# Minibinder design against a phage head-tail adapter protein

The surface covered by the binder spans a short helix near the target's N-terminus, the strands beside it and several nearby arginines. The target is a phage head-tail adapter protein from Erysipelotrichaceae, and the binder is a 70-residue minibinder with two helices.

Target sequence: MRIADLTERVSFQKLVKESSFYGDKVVPGESFDQWANIKDKGVTETDSNGHVHEARELLVTVRSCLKTRSIAPDIYLMKYRESFYDITHIEVDSHYRRWITLHARRKTHGS

Starting binder: SEQRARELAAEILDATRQVLGRIQEAANSGKSPEEIRAEILRIITIFQGLLKEFLKEDAEDEAAEAAAQQ

Structure prediction before any mutation:
């Protein structure tokens, strides 16, 4: 991965639980923008009825820094080209001390 | 720290070399002059944004590292 390959702009939106009289709810917290490299890859998934579908997944690489090291699957969403993506997996290995690679899947089901 | 500043400078220098290579590739792409100029402007705009963010991120990392050592 080279710095010049970071040609896409993404946003990472933190989700925060708030307790209230009516129970817990998830609200948007802080967000930050980042330059990224994005590769489109397909994955196969099985829905709740046992049906197998292809789902679109993005391989997203960003520079490692204080903010991007705080990204975690159930804490942040990614916004890219007006679509929201769930972060399904963050790759951790010695090669990525300078780079963070995450897998993002477009939200295709209703809330 | 002085070591951190030298590492940042090396990273920026490496990025500058990569960007110059991308500009050269755009110039040699065989596209129209208008397309080449637009691509070069896009490359420069992205690189300027990257440099600003690298400097900010490095400062934040240094501050966080200093706080952790107290």
């Amino acid at each position: 991965m080279r710095i010049a390959d970071l040609t896409e702009r993404v946003s990472f939106q933190k989700l925060v639980k708030e307790s209230s009289f009516y129970g817990d709810k998830v609200v948007p917290g802080e967000s930050f923008d980042q330059w990224a490299n994005i590769k489109d890859k397909g994955v196969t998934e099985t829905d709740s009825n046992g049906h197998v579908h292809e789902a679109r997944e993005l391989l997203v690489t960003v520079r490692s820094c204080l903010k991007t090291r705080s990204i975690a699957p159930d804490i942040y969403l990614m916004k890219y080209r007006e679509s929201f993506y769930d972060i399904t997996h963050i790759e951790v290995d010695s090669h990525y001390r300078r780079w963070i690679t995450l897998h993002a899947r477009r939200k295709t089901h209703g809330s | 720290s002085e070591q951190r500043a030298r590492e940042l400078a090396a990273e920026i220098l490496d990025a500058t070399r990569q960007v110059l290579g991308r500009i050269q590739e755009a110039a040699n792409s065989g596209k129209s002059p208008e397309e080449i100029r637009a691509e070069i402007l896009r490359i420069i705009t992205i690189f300027q944004g990257l440099l600003k963010e690298f400097l900010k991120e490095d400062a934040e990392d240094e501050a966080a590292e200093a706080a952790a050592q107290q």

All structures and outcomes described here come from a model's predictions, and none from an experiment. Each trial makes one or more swaps in the baseline, the best design so far. Residues belong to the binder unless marked as the target's.

## Helix 1 and the target's N-terminus

Trial 1 makes the swap A15S, and predicted affinity is much higher. The starting design has no reliable placement on the target. With serine, the binder settles into a pose where S15 hydrogen-bonds to the backbone of target I3 and A4 and rests against the latter. A small hydroxyl probably suits this spot because it can reach backbone groups without holding the helices apart. A15S joins the baseline.

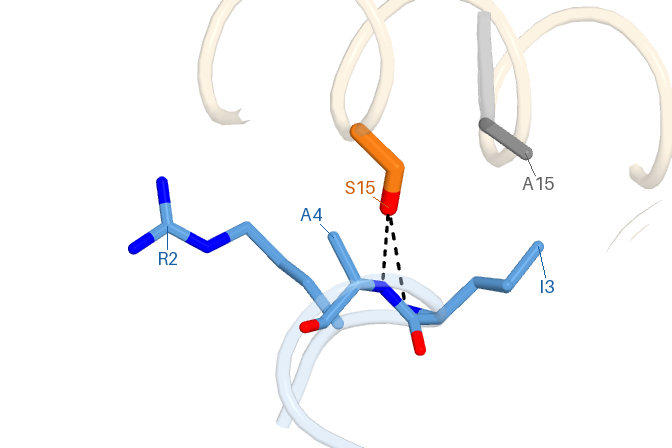
A15S beside target R2, I3 and A4, with the old side chain in gray, the new one in orange and target residues in blue. Throughout, dashed lines are the polar contacts of just the one model drawn; the text goes by what most predictions agree on, which may be fewer bonds.

In trial 2, L8F gives much lower predicted affinity. Neither side chain keeps a lasting contact with the target, yet farther along the helix S15 stops packing on target A4, and Q18 and R22 lose their bonds to target D5. The ring may shift how helix 1 sits. L8 stays.

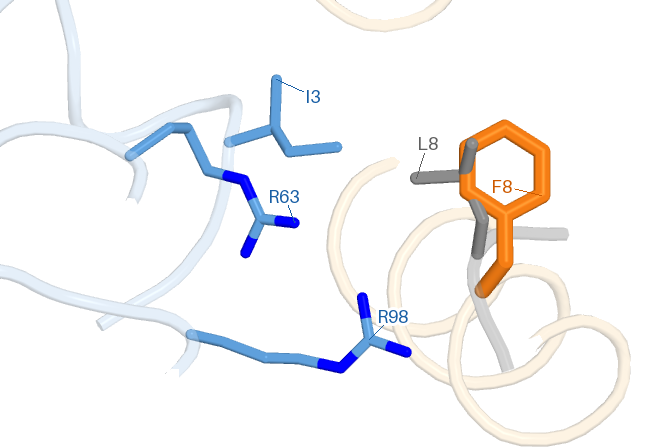
L8F with target I3, R63 and R98.

## Helix 2 near target R63 to R69

Predicted affinity is much lower with D61W, trial 3. Aspartate hydrogen-bonds to the backbone of target L66 and forms a salt bridge with target R69, whereas tryptophan only leans against target L66. Nonpolar contact seems a poor substitute for those polar bonds, and the baseline keeps D61.

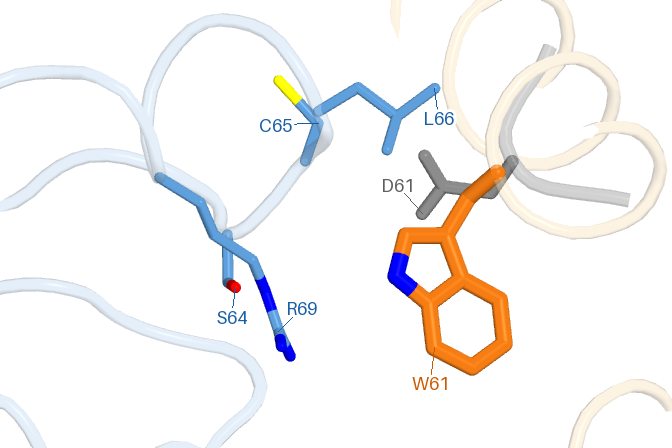
D61W with target S64, C65, L66 and R69.

Trial 4, F54V, raises predicted affinity. Valine touches target I3 and R63 just as phenylalanine does, and S15 now packs against target I3 as well. The smaller side chain may let both helices settle closer around that isoleucine. The baseline becomes A15S/F54V.

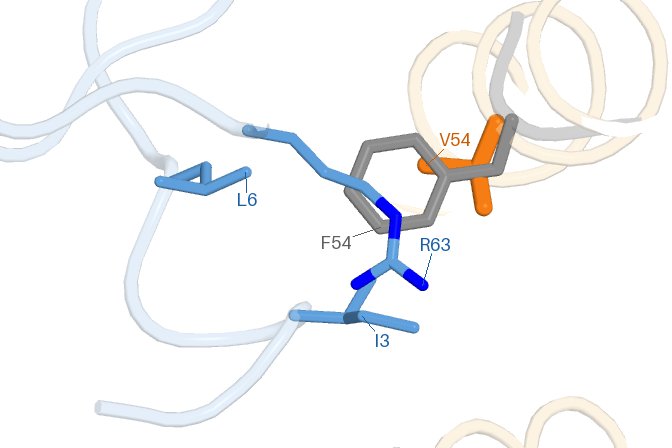
F54V among target I3, L6 and R63.

## The arginine patch and the center of the site

Trial 5 combines E11D/V19Y/D61G, and predicted affinity falls steeply. E11 on helix 1 pairs with target R63 and R98; the shorter aspartate keeps only the latter bridge and touches target I3. Y19 lies against target A4, which valine only grazes, and G61 gives up the bonds to target L66 and R69.

Elsewhere, E53 gains contacts with target Q34 and W35, and E57 with target R63, while S15 and Q18 lose hydrogen bonds to target I3 and D5, respectively. Removing D61 is a plausible cause given trial 3, but the swaps cannot be separated. None is kept.

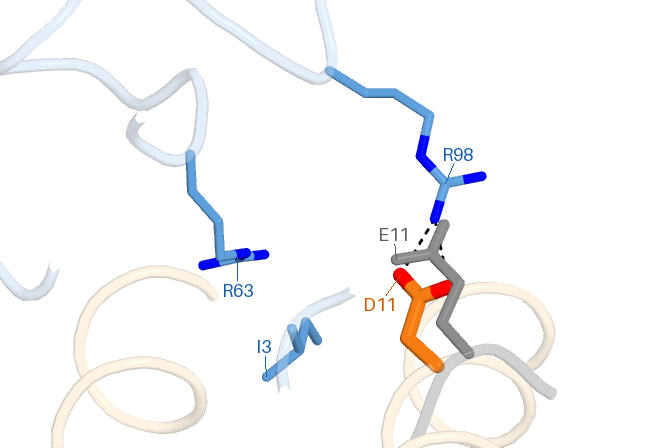
E11D with target I3, R63 and R98.

L50Y, in trial 6, also leaves predicted affinity far below the baseline. Leucine on helix 2 nestles among target I3, L6 and W35, and with tyrosine the binder can no longer be placed reliably. The space is probably too tight for a large, rigid ring.

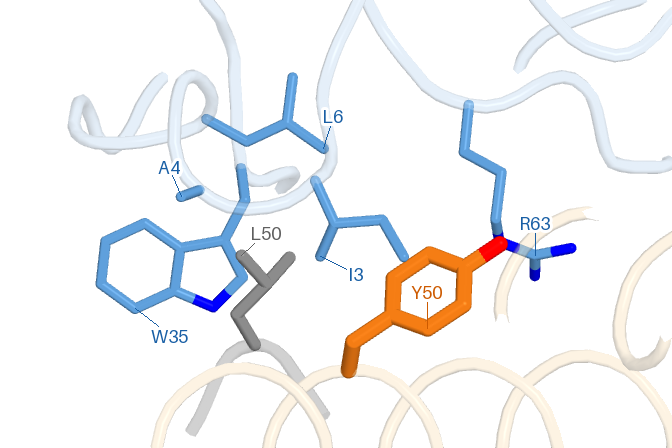
L50Y with target I3, A4, L6, W35 and R63.

## The flanks at target R2 and R9

Trial 7 tests Q18L, and predicted affinity is essentially unchanged. Glutamine on helix 1 touches target A4 and hydrogen-bonds to target D5. Leucine keeps the first contact and trades the second for packing against target R2. Either the exchange is even or neither contact matters much. The baseline retains Q18.

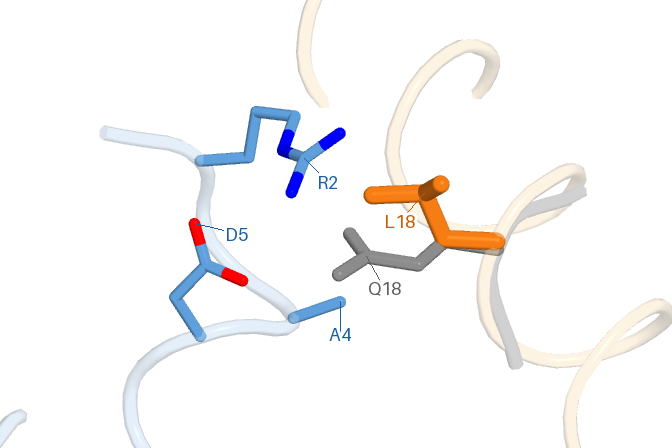
Q18L beside target R2, A4 and D5.

With E53Y in trial 8, predicted affinity is lower. Glutamate on helix 2 forms a salt bridge with target R9. Tyrosine instead lies against target Q34, W35 and R63 and hydrogen-bonds to the glutamine. Meanwhile S15 loses its packing on target I3, V54 its packing on target R63, and E57 its bond to target Q34. The ring's new contacts apparently do not repay the lost charge pair and the disturbed neighbors, so E53 stays.

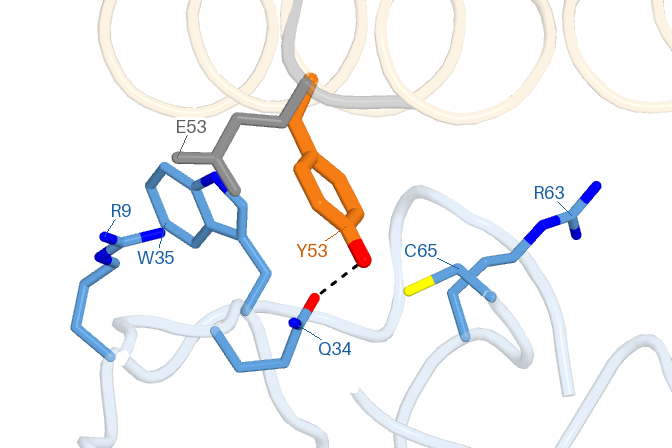
E53Y with target R9, Q34, W35, R63 and C65.

Trial 9, D14Y, makes little difference to predicted affinity and is not adopted. On helix 1, a salt bridge with target R2 gives way to packing against the same arginine. E57 takes over from E11 in pairing with target R63, and Q18 loses its bond to target D5. Arginine can accept either an acid or an aromatic ring as a partner, which may explain the tolerance.

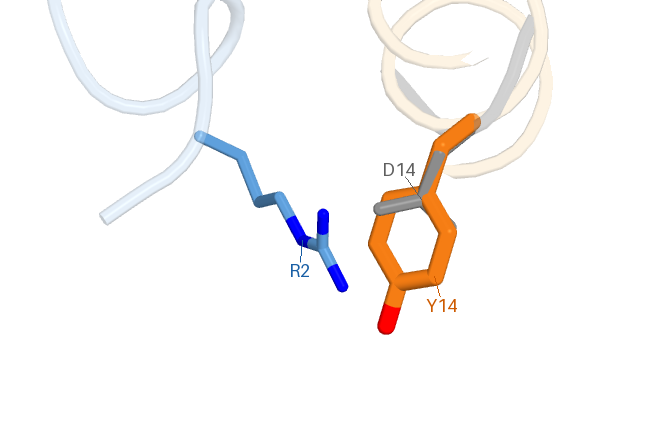
D14Y beside target R2.

Predicted affinity again holds level in trial 10, Q18Y. Like leucine, tyrosine rests on target R2 and A4 without bonding to target D5. S15 also stops packing on target I3, and R22 loses its hold on target A4. The contacts do not show why these losses cost so little. The baseline is unchanged.

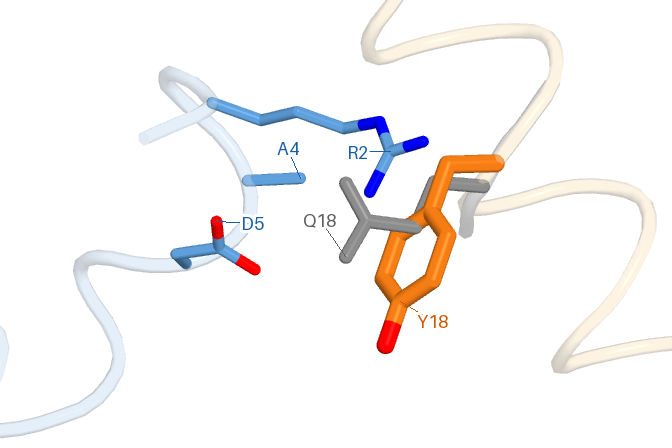
Q18Y beside target R2, A4 and D5.

## The target-facing side of helix 1

Trial 11 introduces E11W and lowers predicted affinity sharply. The baseline glutamate bridges to target R63 and R98, while the variant has no dependable pose. Tryptophan removes the negative charge and adds bulk, and either could be responsible.

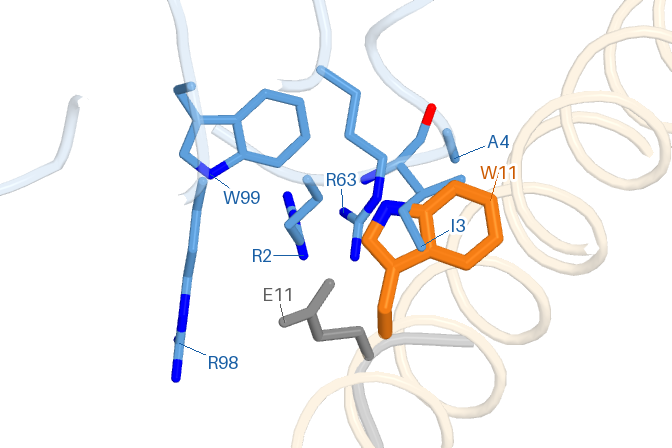
E11W overlaid on the earlier design's pose, with target R2, I3, A4, R63, R98 and W99.

For L8A/R22A/E60K, trial 12, predicted affinity is far lower, and the binder's position becomes uncertain. In the baseline, L8 only brushes target I3 and R63, as E60 does target L66. R22 does more, packing against target A4, bonding to its backbone and pairing with target D5. Its removal is a reasonable suspect, although a cavity at position 8 or a new positive charge near this arginine-rich surface could contribute.

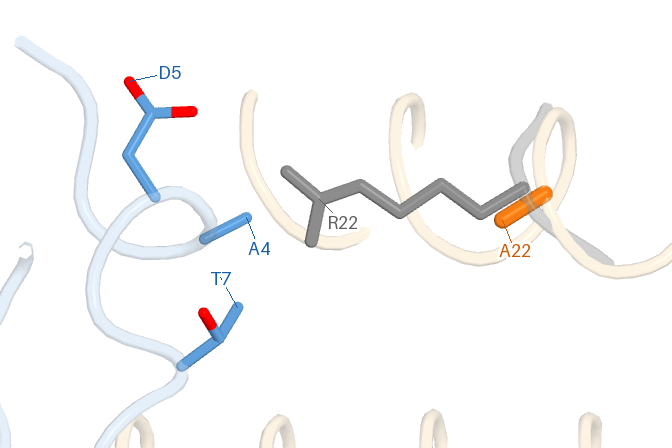
R22A overlaid on the earlier design's pose, with target A4, D5 and T7.

E11Y in trial 13 brings another large drop in predicted affinity. As with tryptophan, no trustworthy pose emerges. Tyrosine's hydroxyl cannot replace the salt bridges to target R63 and R98, which supports the idea that this site prefers an acid to a ring.

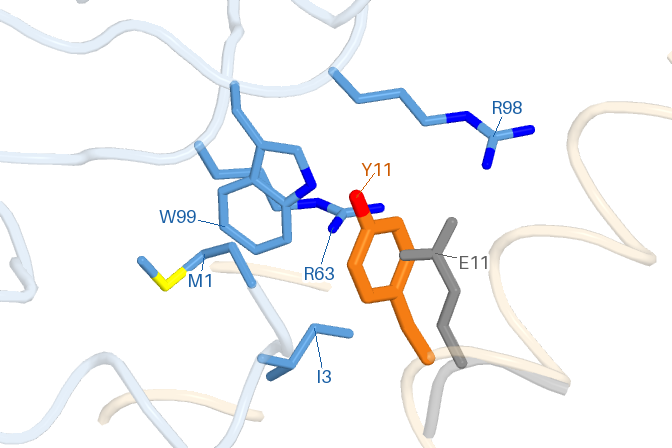
E11Y overlaid on the earlier design's pose, with target M1, I3, R63, R98 and W99.

Trial 14 makes S15F, and predicted affinity is much lower. Phenylalanine still touches target I3 and A4 but cannot hydrogen-bond to their backbone. Q18 and R22 lose their bonds to target D5, though E57 gains a salt bridge with target R63. Besides lacking the hydroxyl, the ring probably wedges this stretch of helix away. The baseline remains A15S/F54V.

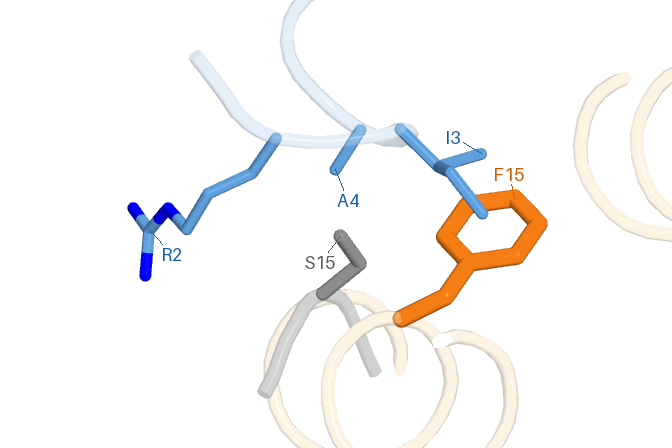
S15F beside target R2, I3 and A4.

## Across both helices

Trial 15, L8Y/F47L/D61F, has far lower predicted affinity and no reliable pose. The swaps alter L8's glancing contact with target I3 and R63, replace the F47 ring that sits on target A4, and remove the acid that holds target L66 and R69. Aromatic swaps at positions 8 and 61 are each costly alone in trials 2 and 3, so little can be inferred about F47L.

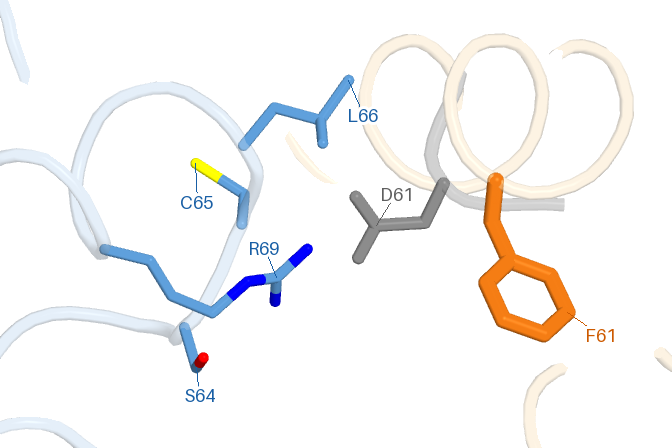
D61F overlaid on the earlier design's pose, with target S64, C65, L66 and R69.

Predicted affinity is lower for I12F/S15V/E57T in trial 16. F12 loses isoleucine's faint contact with target I3, and V15 packs on that residue without serine's backbone bonds. T57 stays against target C65 but hydrogen-bonds to target R63 in place of target Q34. E11 and E53 gain contacts with target I3 and Q34, respectively, while R22 stops packing on target A4. The missing serine hydroxyl would fit the decline, but this trial does not isolate it.

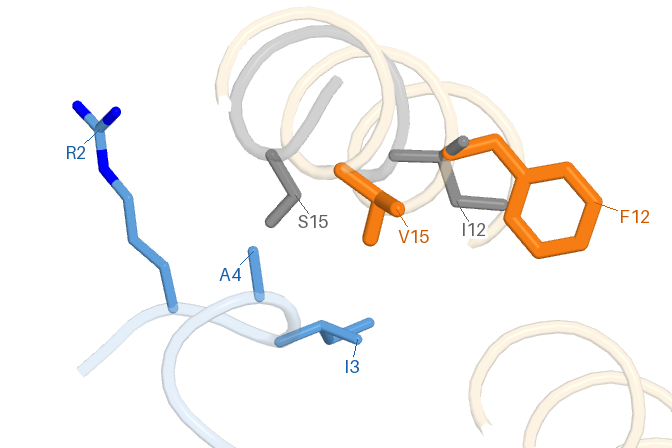
S15V and I12F with target R2, I3 and A4.

In trial 17, D14W/S15L/D61I sends predicted affinity far lower, and the binder finds no settled placement. The swaps remove the acid paired with target R2, the hydroxyl bonded to target I3 and A4, and the acid at target L66 and R69. Since position 14 tolerates tyrosine, the other swaps are the likelier causes. None of these combinations is carried forward.

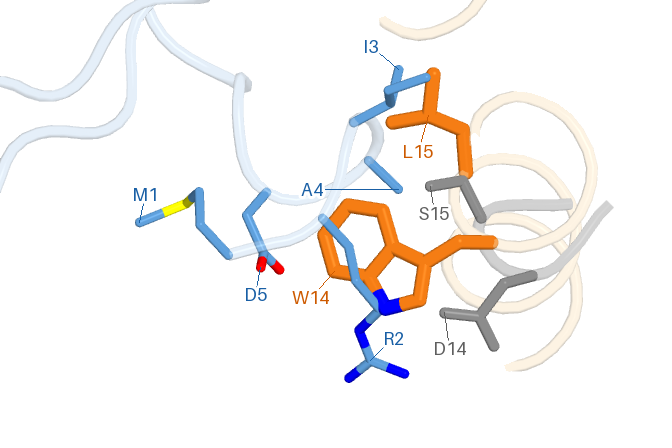
S15L and D14W overlaid on the earlier design's pose, with target M1, R2, I3, A4 and D5.

## Around target R2 to L6

Trial 18, Q18D, leaves predicted affinity about the same. Aspartate gives up glutamine's contacts with target A4 and D5 to pack and form a salt bridge with target R2, and V54 slips off target R63. The new acid also sits close to the like charge of target D5, so attraction and repulsion may cancel. The swap is not kept.

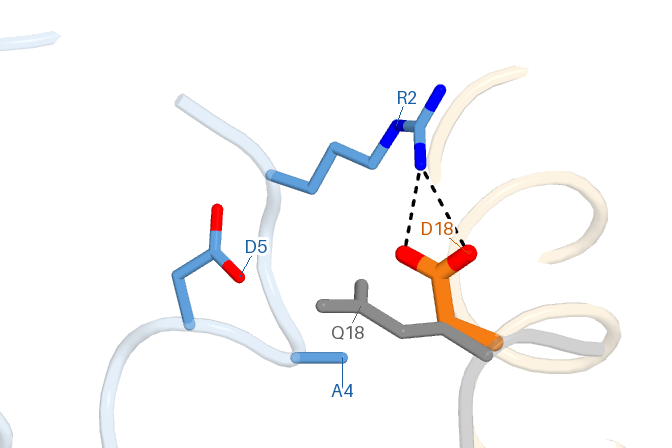
Q18D beside target R2, A4 and D5.

Trial 19 combines A10E/Q18A/L50Q, and predicted affinity is higher. Position 10 makes no lasting target contact before or after. A18 touches target R2 in place of target A4 and D5. Where L50 offers only packing against target I3, L6 and W35, Q50 hydrogen-bonds to the backbone of target I3, A4 and L6 while packing on target I3, A4 and W35. Nearby, the G49 backbone bonds to target W35 and E53 engages target Q34, although S15 no longer packs on target I3.

Glutamine is slim and flexible, so it may satisfy backbone groups in a space too tight for tyrosine. That is a plausible source of the gain, but no variant tests L50Q alone. All three swaps are kept.

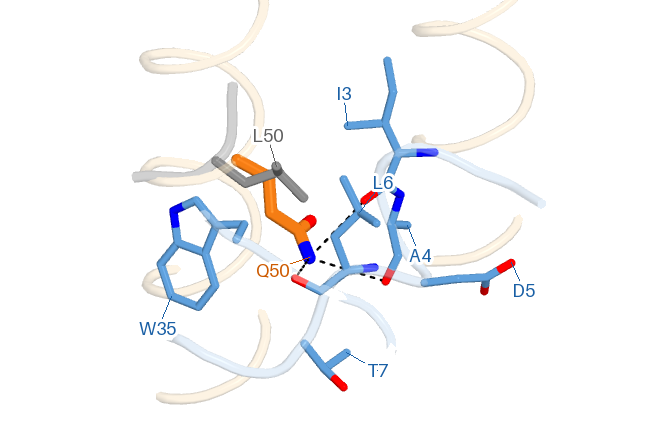
L50Q with target I3, A4, D5, L6, T7 and W35.

## The whole interface

The best design overall comes from trial 19 and carries A10E/A15S/Q18A/L50Q/F54V. Its predicted affinity is much higher than that of the start, and its interface is modelled with confidence.

Final binder: SEQRARELAEEILDSTRAVLGRIQEAANSGKSPEEIRAEILRIITIFQGQLKEVLKEDAEDEAAEAAAQQ

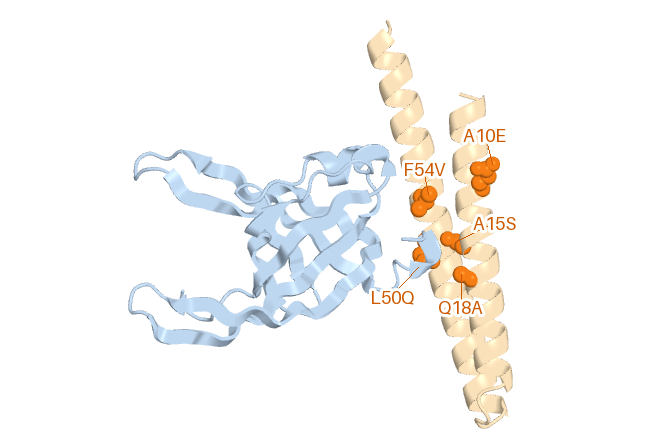
The final complex, with the target in pale blue, the binder in pale orange and side chains that differ from the start as orange spheres.

At the center of the site, the predictions favor small or slender polar side chains that bond to the backbone of target I3, A4 and L6. Serine at position 15 has the clearest support, while glutamine at 50 is supported as part of a combination. Valine is preferred to phenylalanine at 54, and I46 and F47 supply nonpolar contact with target W35 and A4, respectively.

Around that center, they favor complementary charges: E11 near target R63 and R98, E53 at target R9, and D61 at target R69 and the backbone of target L66. R22 pairs with target D5 and E7 with target R98, though neither is tested alone. Positions 14 and 18, beside target R2, leave room for variation.

The swaps to avoid, by these predictions, are aromatic rings at positions 8, 11, 15, 50, 53 and 61, particularly where a ring displaces a backbone hydrogen bond or a salt bridge.